The target is the bacterial large ribosomal subunit protein bL21: MYAIIETGGKQYRVREGDTLYVEKLPAGAGETVEADRVLAVIKDGEVMIGTPSVENAKVFLKVERHGRGKKIIVYKYKPKKNYRRKKGHRQPFSRVTVEKIEA

Our starting binder is a nanobody: QVQLQESGGGLVQPGGSLRLSCAASGFTFRDNDMYWVRQAPEKGLEWVSTIEAGDGTTYYKDSVKGRFTVSRDNAKNTLYLQMNSLKPEDAAQYYCAAFIEIDGRWPAYRGQGTQVTVSS

Folding the sequences together gives this model.
């Protein structure tokens, strides 16, 4: 069984026990947070599709720690015509474990 | 860009057969699980069948098991649904679909669908 979840404006394909790096969550280390939305649940090949969320489905993420990721470049930014170097931005993240998928 | 285009729908009598096709482009077809869903008037989307990438393991909704066969041709980027022994309750708009990773996201894609009508 796996789910497609949305958290922090990004989507992830997850199974119970998976460790993943998501946009920083507001909870502290050791706390459990519900994913913002469950967009789909796939169980034994059966696809439960959300419109926009799968009814009665929940995914719980245990926050293990927070940190900052690698520097990213925002290449869709258009106002600059000068060559001033843009300061790098390290993306805050949470390392989480998928504790439970309820569907 | 991801495109899915269903075809092969039509009008059949109860007990008849149809073969639906889904032409896929804009993604690596062989690496993605594909599925069929259907929607009857004033009803939600109903899952029908799935075929996995890799070994091509297939799954069916209980009500179509033994009557429908899902298959894929990775060389032609095409998904198929062979529908036999069609019943009035199978009448619906049929869509092929997948969740496909784009830029770290997993949007659902489906085509415009193809209509299956079952009537005497």
């Amino acid at each position: 069984m796996y789910a497609i979840i949305e958290t922090g404006g990004k989507q992830y394909r997850v199974r119970e026990g998976d460790t993943l790096y998501v946009e920083k969550l507001p909870a502290g280390a050791g706390e459990t947070v519900e994913a913002d939305r469950v967009l789909a649940v796939i169980k034994d090949g059966e696809v439960m599709i959300g419109t926009p969320s799968v009814e009665n489905a929940k995914v719980f993420l245990k926050v293990e720690r927070h940190g900052r990721g690698k520097k990213i470049i925002v290449y869709k930014y258009k106002p600059k015509k000068n060559y001033r170097r843009k300061k790098g931005h390290r993306q805050p993240f949470s390392r989480v474990t998928v504790e439970k998928i309820e569907a | 860009q991801v495109q899915l285009q269903e075809s092969g729908g039509g009008l059949v009598q109860p007990g008849g057969s149809l073969r639906l096709s889904c032409a896929a482009s804009g993604f690596t077809f062989r690496d993605n699980d594909m599925y069929w869903v259907r929607q009857a008037p004033e009803k939600g989307l109903e899952w029908v069948s799935t075929i996995e990438a890799g070994d091509g393991t297939t799954y069916y909704k209980d009500s179509v098991k033994g009557r429908f066969t899902v298959s894929r041709d990775n060389a032609k980027n095409t998904l198929y649904l062979q529908m036999n022994s069609l019943k009035p309750e199978d009448a619906a708009q049929y869509y092929c679909a997948a969740f496909i990773e784009i830029d770290g996201r997993w949007p659902a894609y489906r085509g415009q669908g193809t209509q299956v009508t079952v009537s005497s």

The site combines the target's strand residues around I4 and Q11 to R13 with a stretch from A40 to I49, which turns at D44 and G45. The binder's F99, R105 and W106, in CDR3, reach the first part, while its Y35, W47, T50 and Y59 meet the second. Numbering is sequential along each chain, without an antibody scheme. Nothing here is measured; every structure and outcome is predicted. Each mutant is compared with its parent, the best design so far.

## Y59Q

We begin in CDR2 with Y59Q, which is expected to reduce affinity sharply. The parent's tyrosine rests against target D44 and G45; with glutamine, the binder cannot be placed reliably. A flat ring may suit the exposed backbone of this turn.

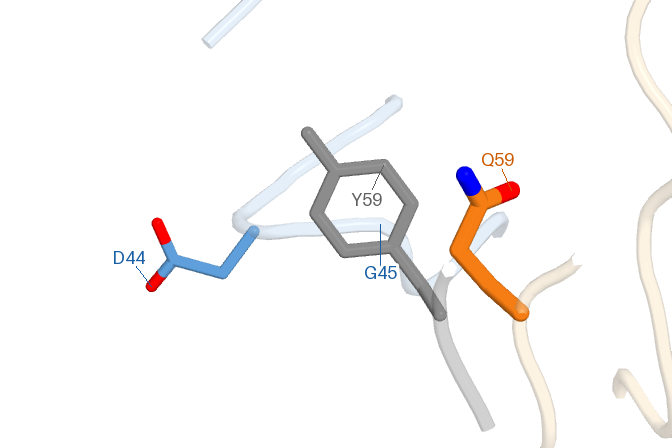
Y59Q beside target D44 and G45, with the old side chain gray, the new one orange and target residues blue. These views use one predicted model apiece and draw its polar contacts as dashes; the description keeps to bonds found in a majority of the models.

## R105L and W106L

Together, R105L and W106L give a far better predicted binder. L105 keeps arginine's contact with target Q11. L106 retains tryptophan's contacts with target I4, Y12 and R13 and its backbone hydrogen bond to Q11, and now also lies against Q11. The binder's F99 gains a backbone hydrogen bond to target R13.

Perhaps smaller side chains let CDR3 settle closer, though we cannot credit either edit alone. This mutant becomes the parent.

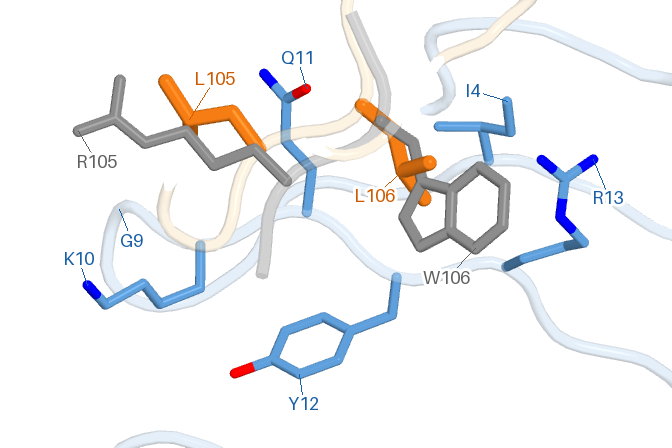
R105L and W106L with target I4 and G9 through R13.

## L106H

L106H is strongly disfavored by the calculation. Histidine keeps a backbone bond to target Q11 and contact with R13, but loses the packing against I4, Q11 and Y12. Binder F99 also loses its hydrogen bond. A polar ring seems a poor substitute for leucine beside target I4.

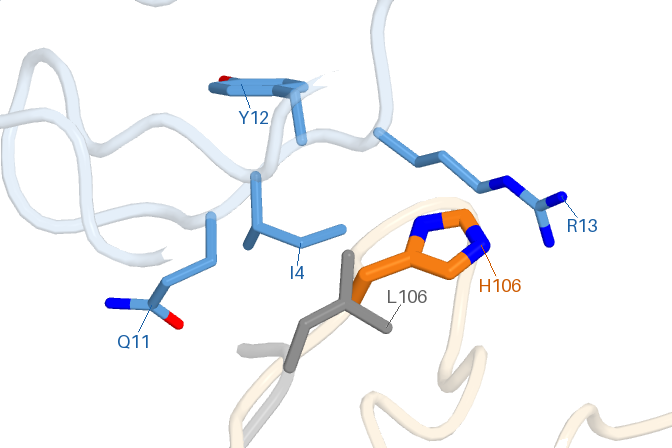
L106H with target I4, Q11, Y12 and R13.

## D103Q

With D103Q, in CDR3, predicted affinity is essentially unchanged. Aspartate only grazes target K10, and glutamine finds no lasting partner, so the charge appears to matter little. We keep the parent.

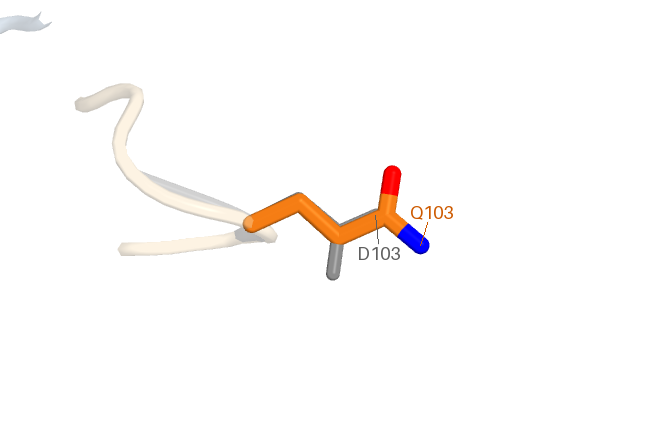
D103Q, with no target residue near enough to draw.

## Y35V and T50E

Pairing Y35V in CDR1 with T50E in CDR2 ranks far lower. In the parent, Y35 hydrogen-bonds to target Y2 and touches V47, while T50 hydrogen-bonds to the backbone of target G45. The mutant has no dependable placement. Glutamate may be unwelcome near the target's acidic D44 and E46, but either edit could be responsible.

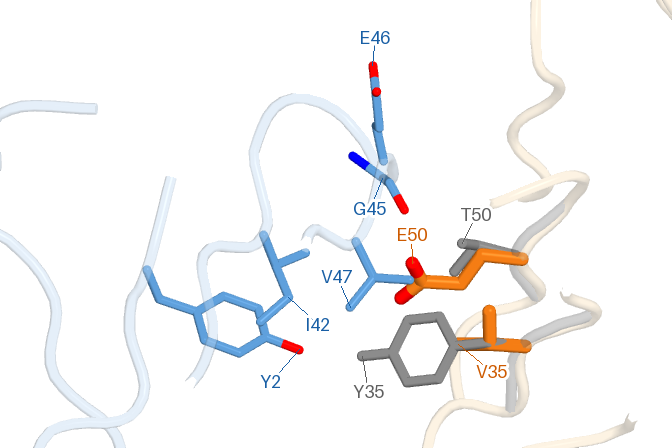
Y35V and T50E laid onto the parent's pose, with target Y2, G45, E46 and V47.

## F99Y and L105W

For F99Y with L105W, the predicted effect is strongly negative. The parent's F99 sits among target I4, A40, V47 and I49, and its L105 meets target Q11. We have added a hydroxyl at one position and bulk at the other, and the resulting complex is too uncertain to separate their effects.

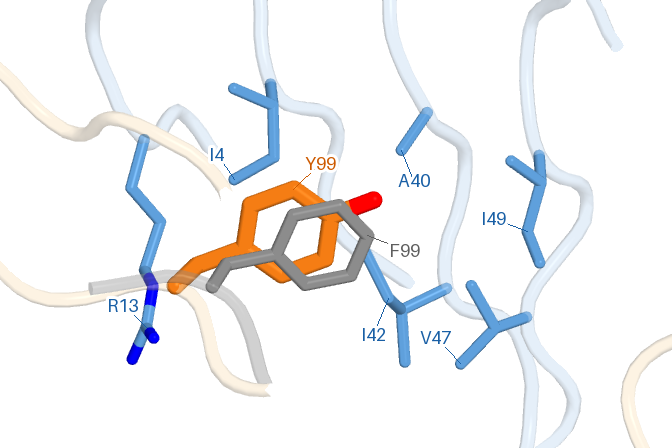
F99Y with target I4, R13, A40, V47 and I49.

## Y59T and P107T

Y59T with P107T makes a much poorer predicted binder, with no clear binding arrangement. We lose the ring against target D44 and G45, and a CDR3 proline that merely brushes target Q11 but might shape its own loop. Either loss could matter.

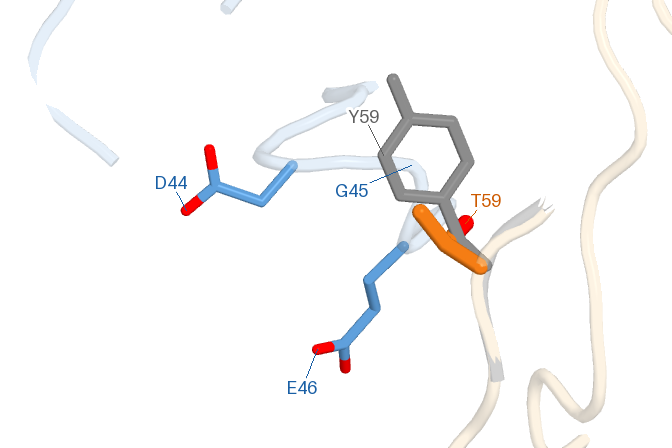
Y59T laid onto the parent's pose, with target D44, G45 and E46.

## F99Y

F99Y alone ranks far below the parent. Tyrosine preserves the backbone bond to target R13 and contacts with I4 and A40, but gives up V47 and I49. This hydrophobic patch probably accommodates a hydroxyl poorly.

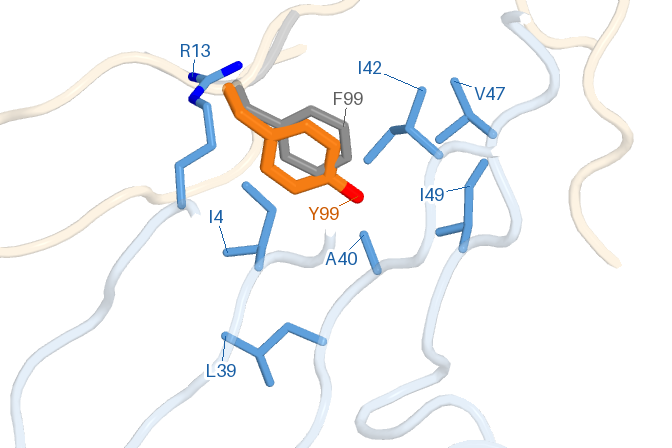
F99Y among target I4, R13, L39, A40, V47 and I49.

## L105T

The calculation strongly disfavors L105T. Leucine lies along target Q11, whereas threonine leaves the binder's position unresolved. A short side chain that branches near the backbone may cover the glutamine less well.

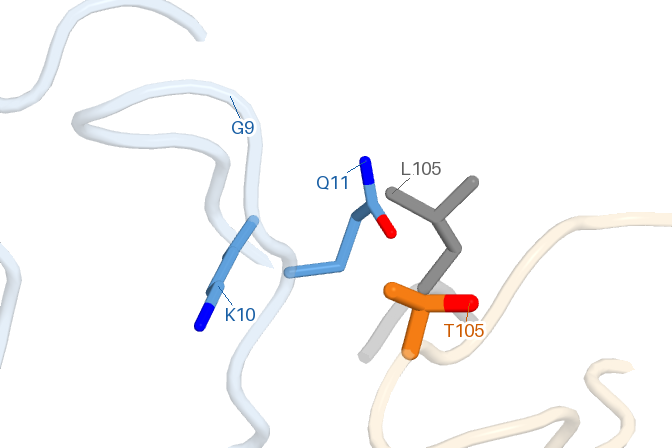
L105T beside target G9, K10 and Q11.

## G104K

G104K, also in CDR3, is expected to reduce affinity greatly. Glycine forms a main-chain hydrogen bond with target Q11; lysine hardly reaches that residue, and binder L106 loses its packing there too. The loop may need glycine's flexibility to align with the target strand.

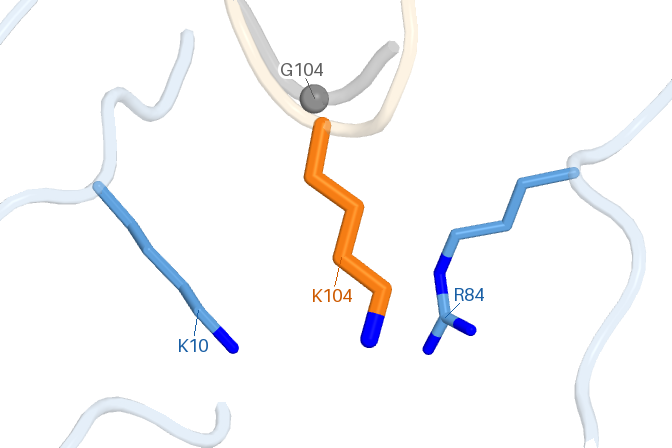
G104K with target K10 and R84.

## L105D and L106W

Combining L105D with L106W has a large negative predicted effect. Both leucines facing the target's Q11 strand are gone, and no reliable complex emerges. The starting design also had W106 yet formed a defined interface, which casts suspicion on aspartate.

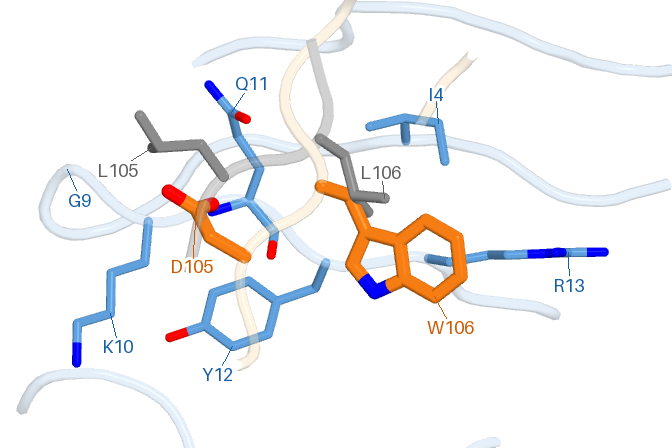
L105D and L106W with target I4 and G9 through R13.

## Y59I

Back in CDR2, Y59I ranks much lower. Replacing the ring against target D44 and G45 again leaves the binding geometry uncertain. Since isoleucine is nonpolar, hydrophobicity alone appears insufficient here.

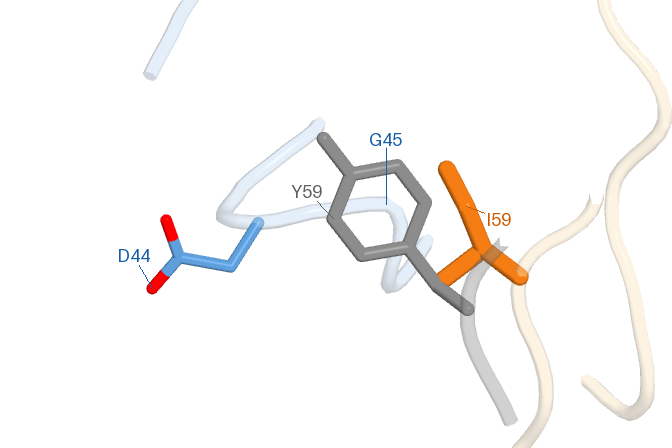
Y59I beside target D44 and G45.

## L105E and L106W

L105E with L106W is a far poorer predicted binder. The leucines' contacts around target Q11 give way to an unresolved interface. Glutamate reaches farther than aspartate without rescuing the pair, suggesting that an acid is unsuitable at 105, at least alongside W106.

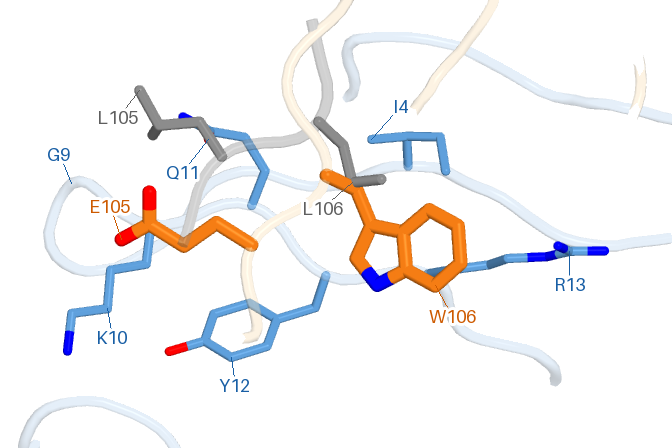
L105E and L106W with target I4 and G9 through R13.

## Y59L and L106A

Y59L with L106A is heavily disfavored by the calculation. One edit removes the ring at the target's G45 turn; the other shortens the side chain reaching target I4, Y12 and R13. With both changed and no trustworthy structure, we cannot divide the blame.

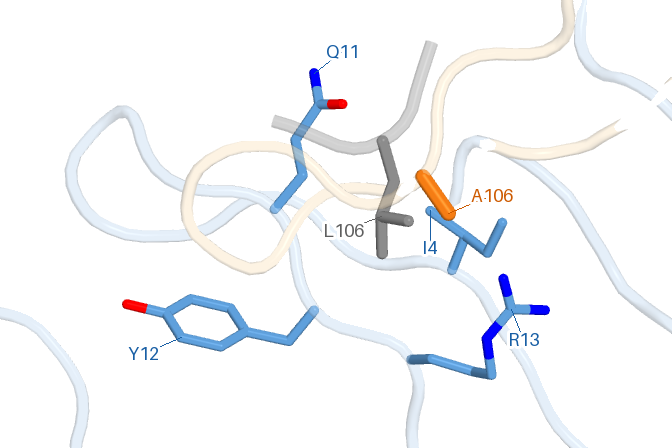
L106A laid onto the parent's pose, with target I4, Q11, Y12 and R13.

## Y35V

On its own, Y35V is expected to reduce affinity severely. Valine still touches target V47 but cannot hydrogen-bond to Y2, so tyrosine's reach and hydroxyl probably matter. This mutant does retain a defined interface, suggesting that T50E contributed to its disappearance in the earlier pair.

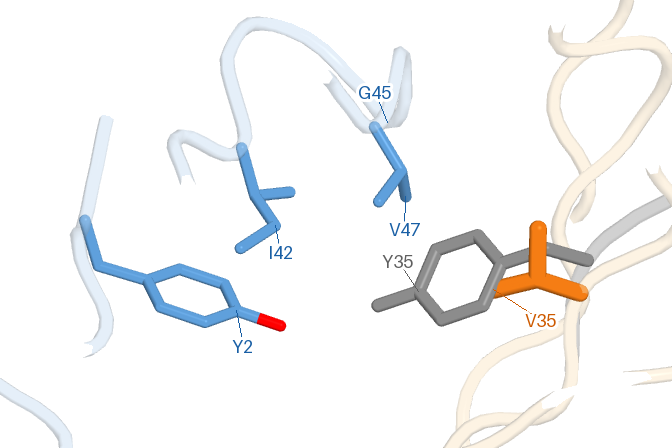
Y35V with target Y2, I42, G45 and V47.

## F99I

F99I ranks lower, though less drastically than F99Y. Isoleucine keeps target I4 but loses A40, V47, I49 and the backbone bond to R13. Elsewhere, binder A108 picks up target I49, while binder T50 loses its packing against target G45. Isoleucine apparently cannot span the patch as phenylalanine does.

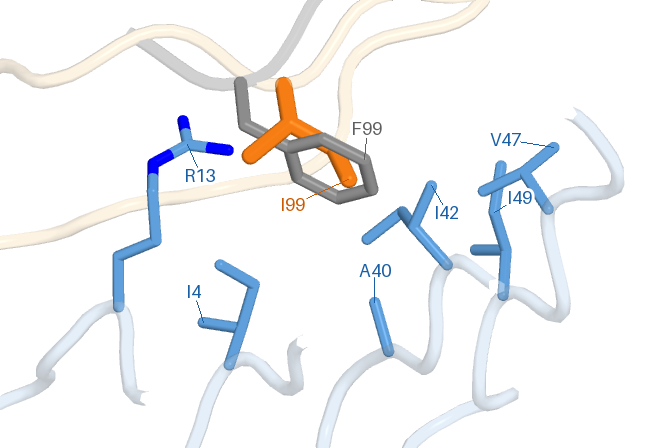
F99I with target I4, R13, A40, V47 and I49.

## A108M

A108M, in CDR3, is expected to enhance affinity. Alanine has no consistent target contact, whereas methionine reaches target I49, which binder F99 relinquishes. The long, flexible, nonpolar side chain may cover this edge of the patch better. We carry the edit forward.

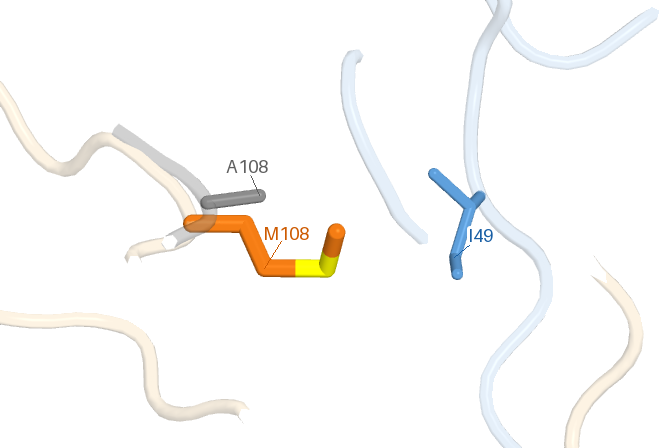
A108M beside target I49.

## The resulting design

The best design overall carries R105L, W106L and A108M: QVQLQESGGGLVQPGGSLRLSCAASGFTFRDNDMYWVRQAPEKGLEWVSTIEAGDGTTYYKDSVKGRFTVSRDNAKNTLYLQMNSLKPEDAAQYYCAAFIEIDGLLPMYRGQGTQVTVSS

It is a far better predicted binder than the start, with moderate confidence in its modelled interface.

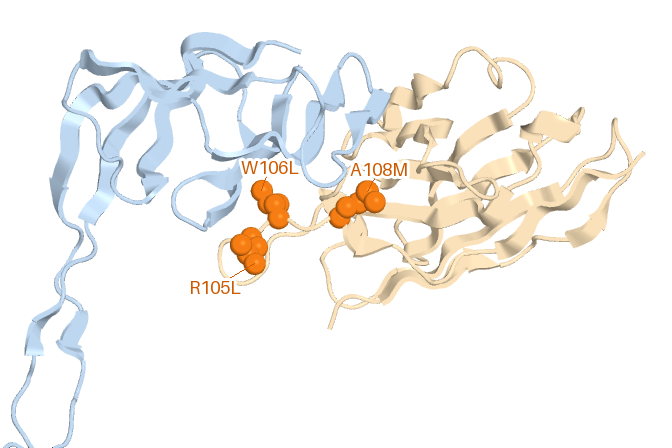
The whole final complex, with the target pale blue, the binder pale orange and side chains that differ from the start as orange spheres.

So what does this target want? Along its Q11 strand, the predictions favor backbone hydrogen bonding from a binder loop with glycine at 104 and leucines at 105 and 106. Over its hydrophobic patch, they favor phenylalanine at binder position 99, facing target I4, A40 and V47, and methionine at 108, facing target I49.

Around that core, they favor tyrosines at binder positions 35 and 59, to hydrogen-bond with target Y2 and cover the D44–G45 turn. Binder T50 bonds to that turn's backbone, and binder D33, L45 and W47 add contacts that no mutant tests.

The predictions argue against a hydroxyl or a smaller side chain at binder position 99, lysine at 104, threonine or probably an acid at 105, histidine at 106, and giving up either tyrosine.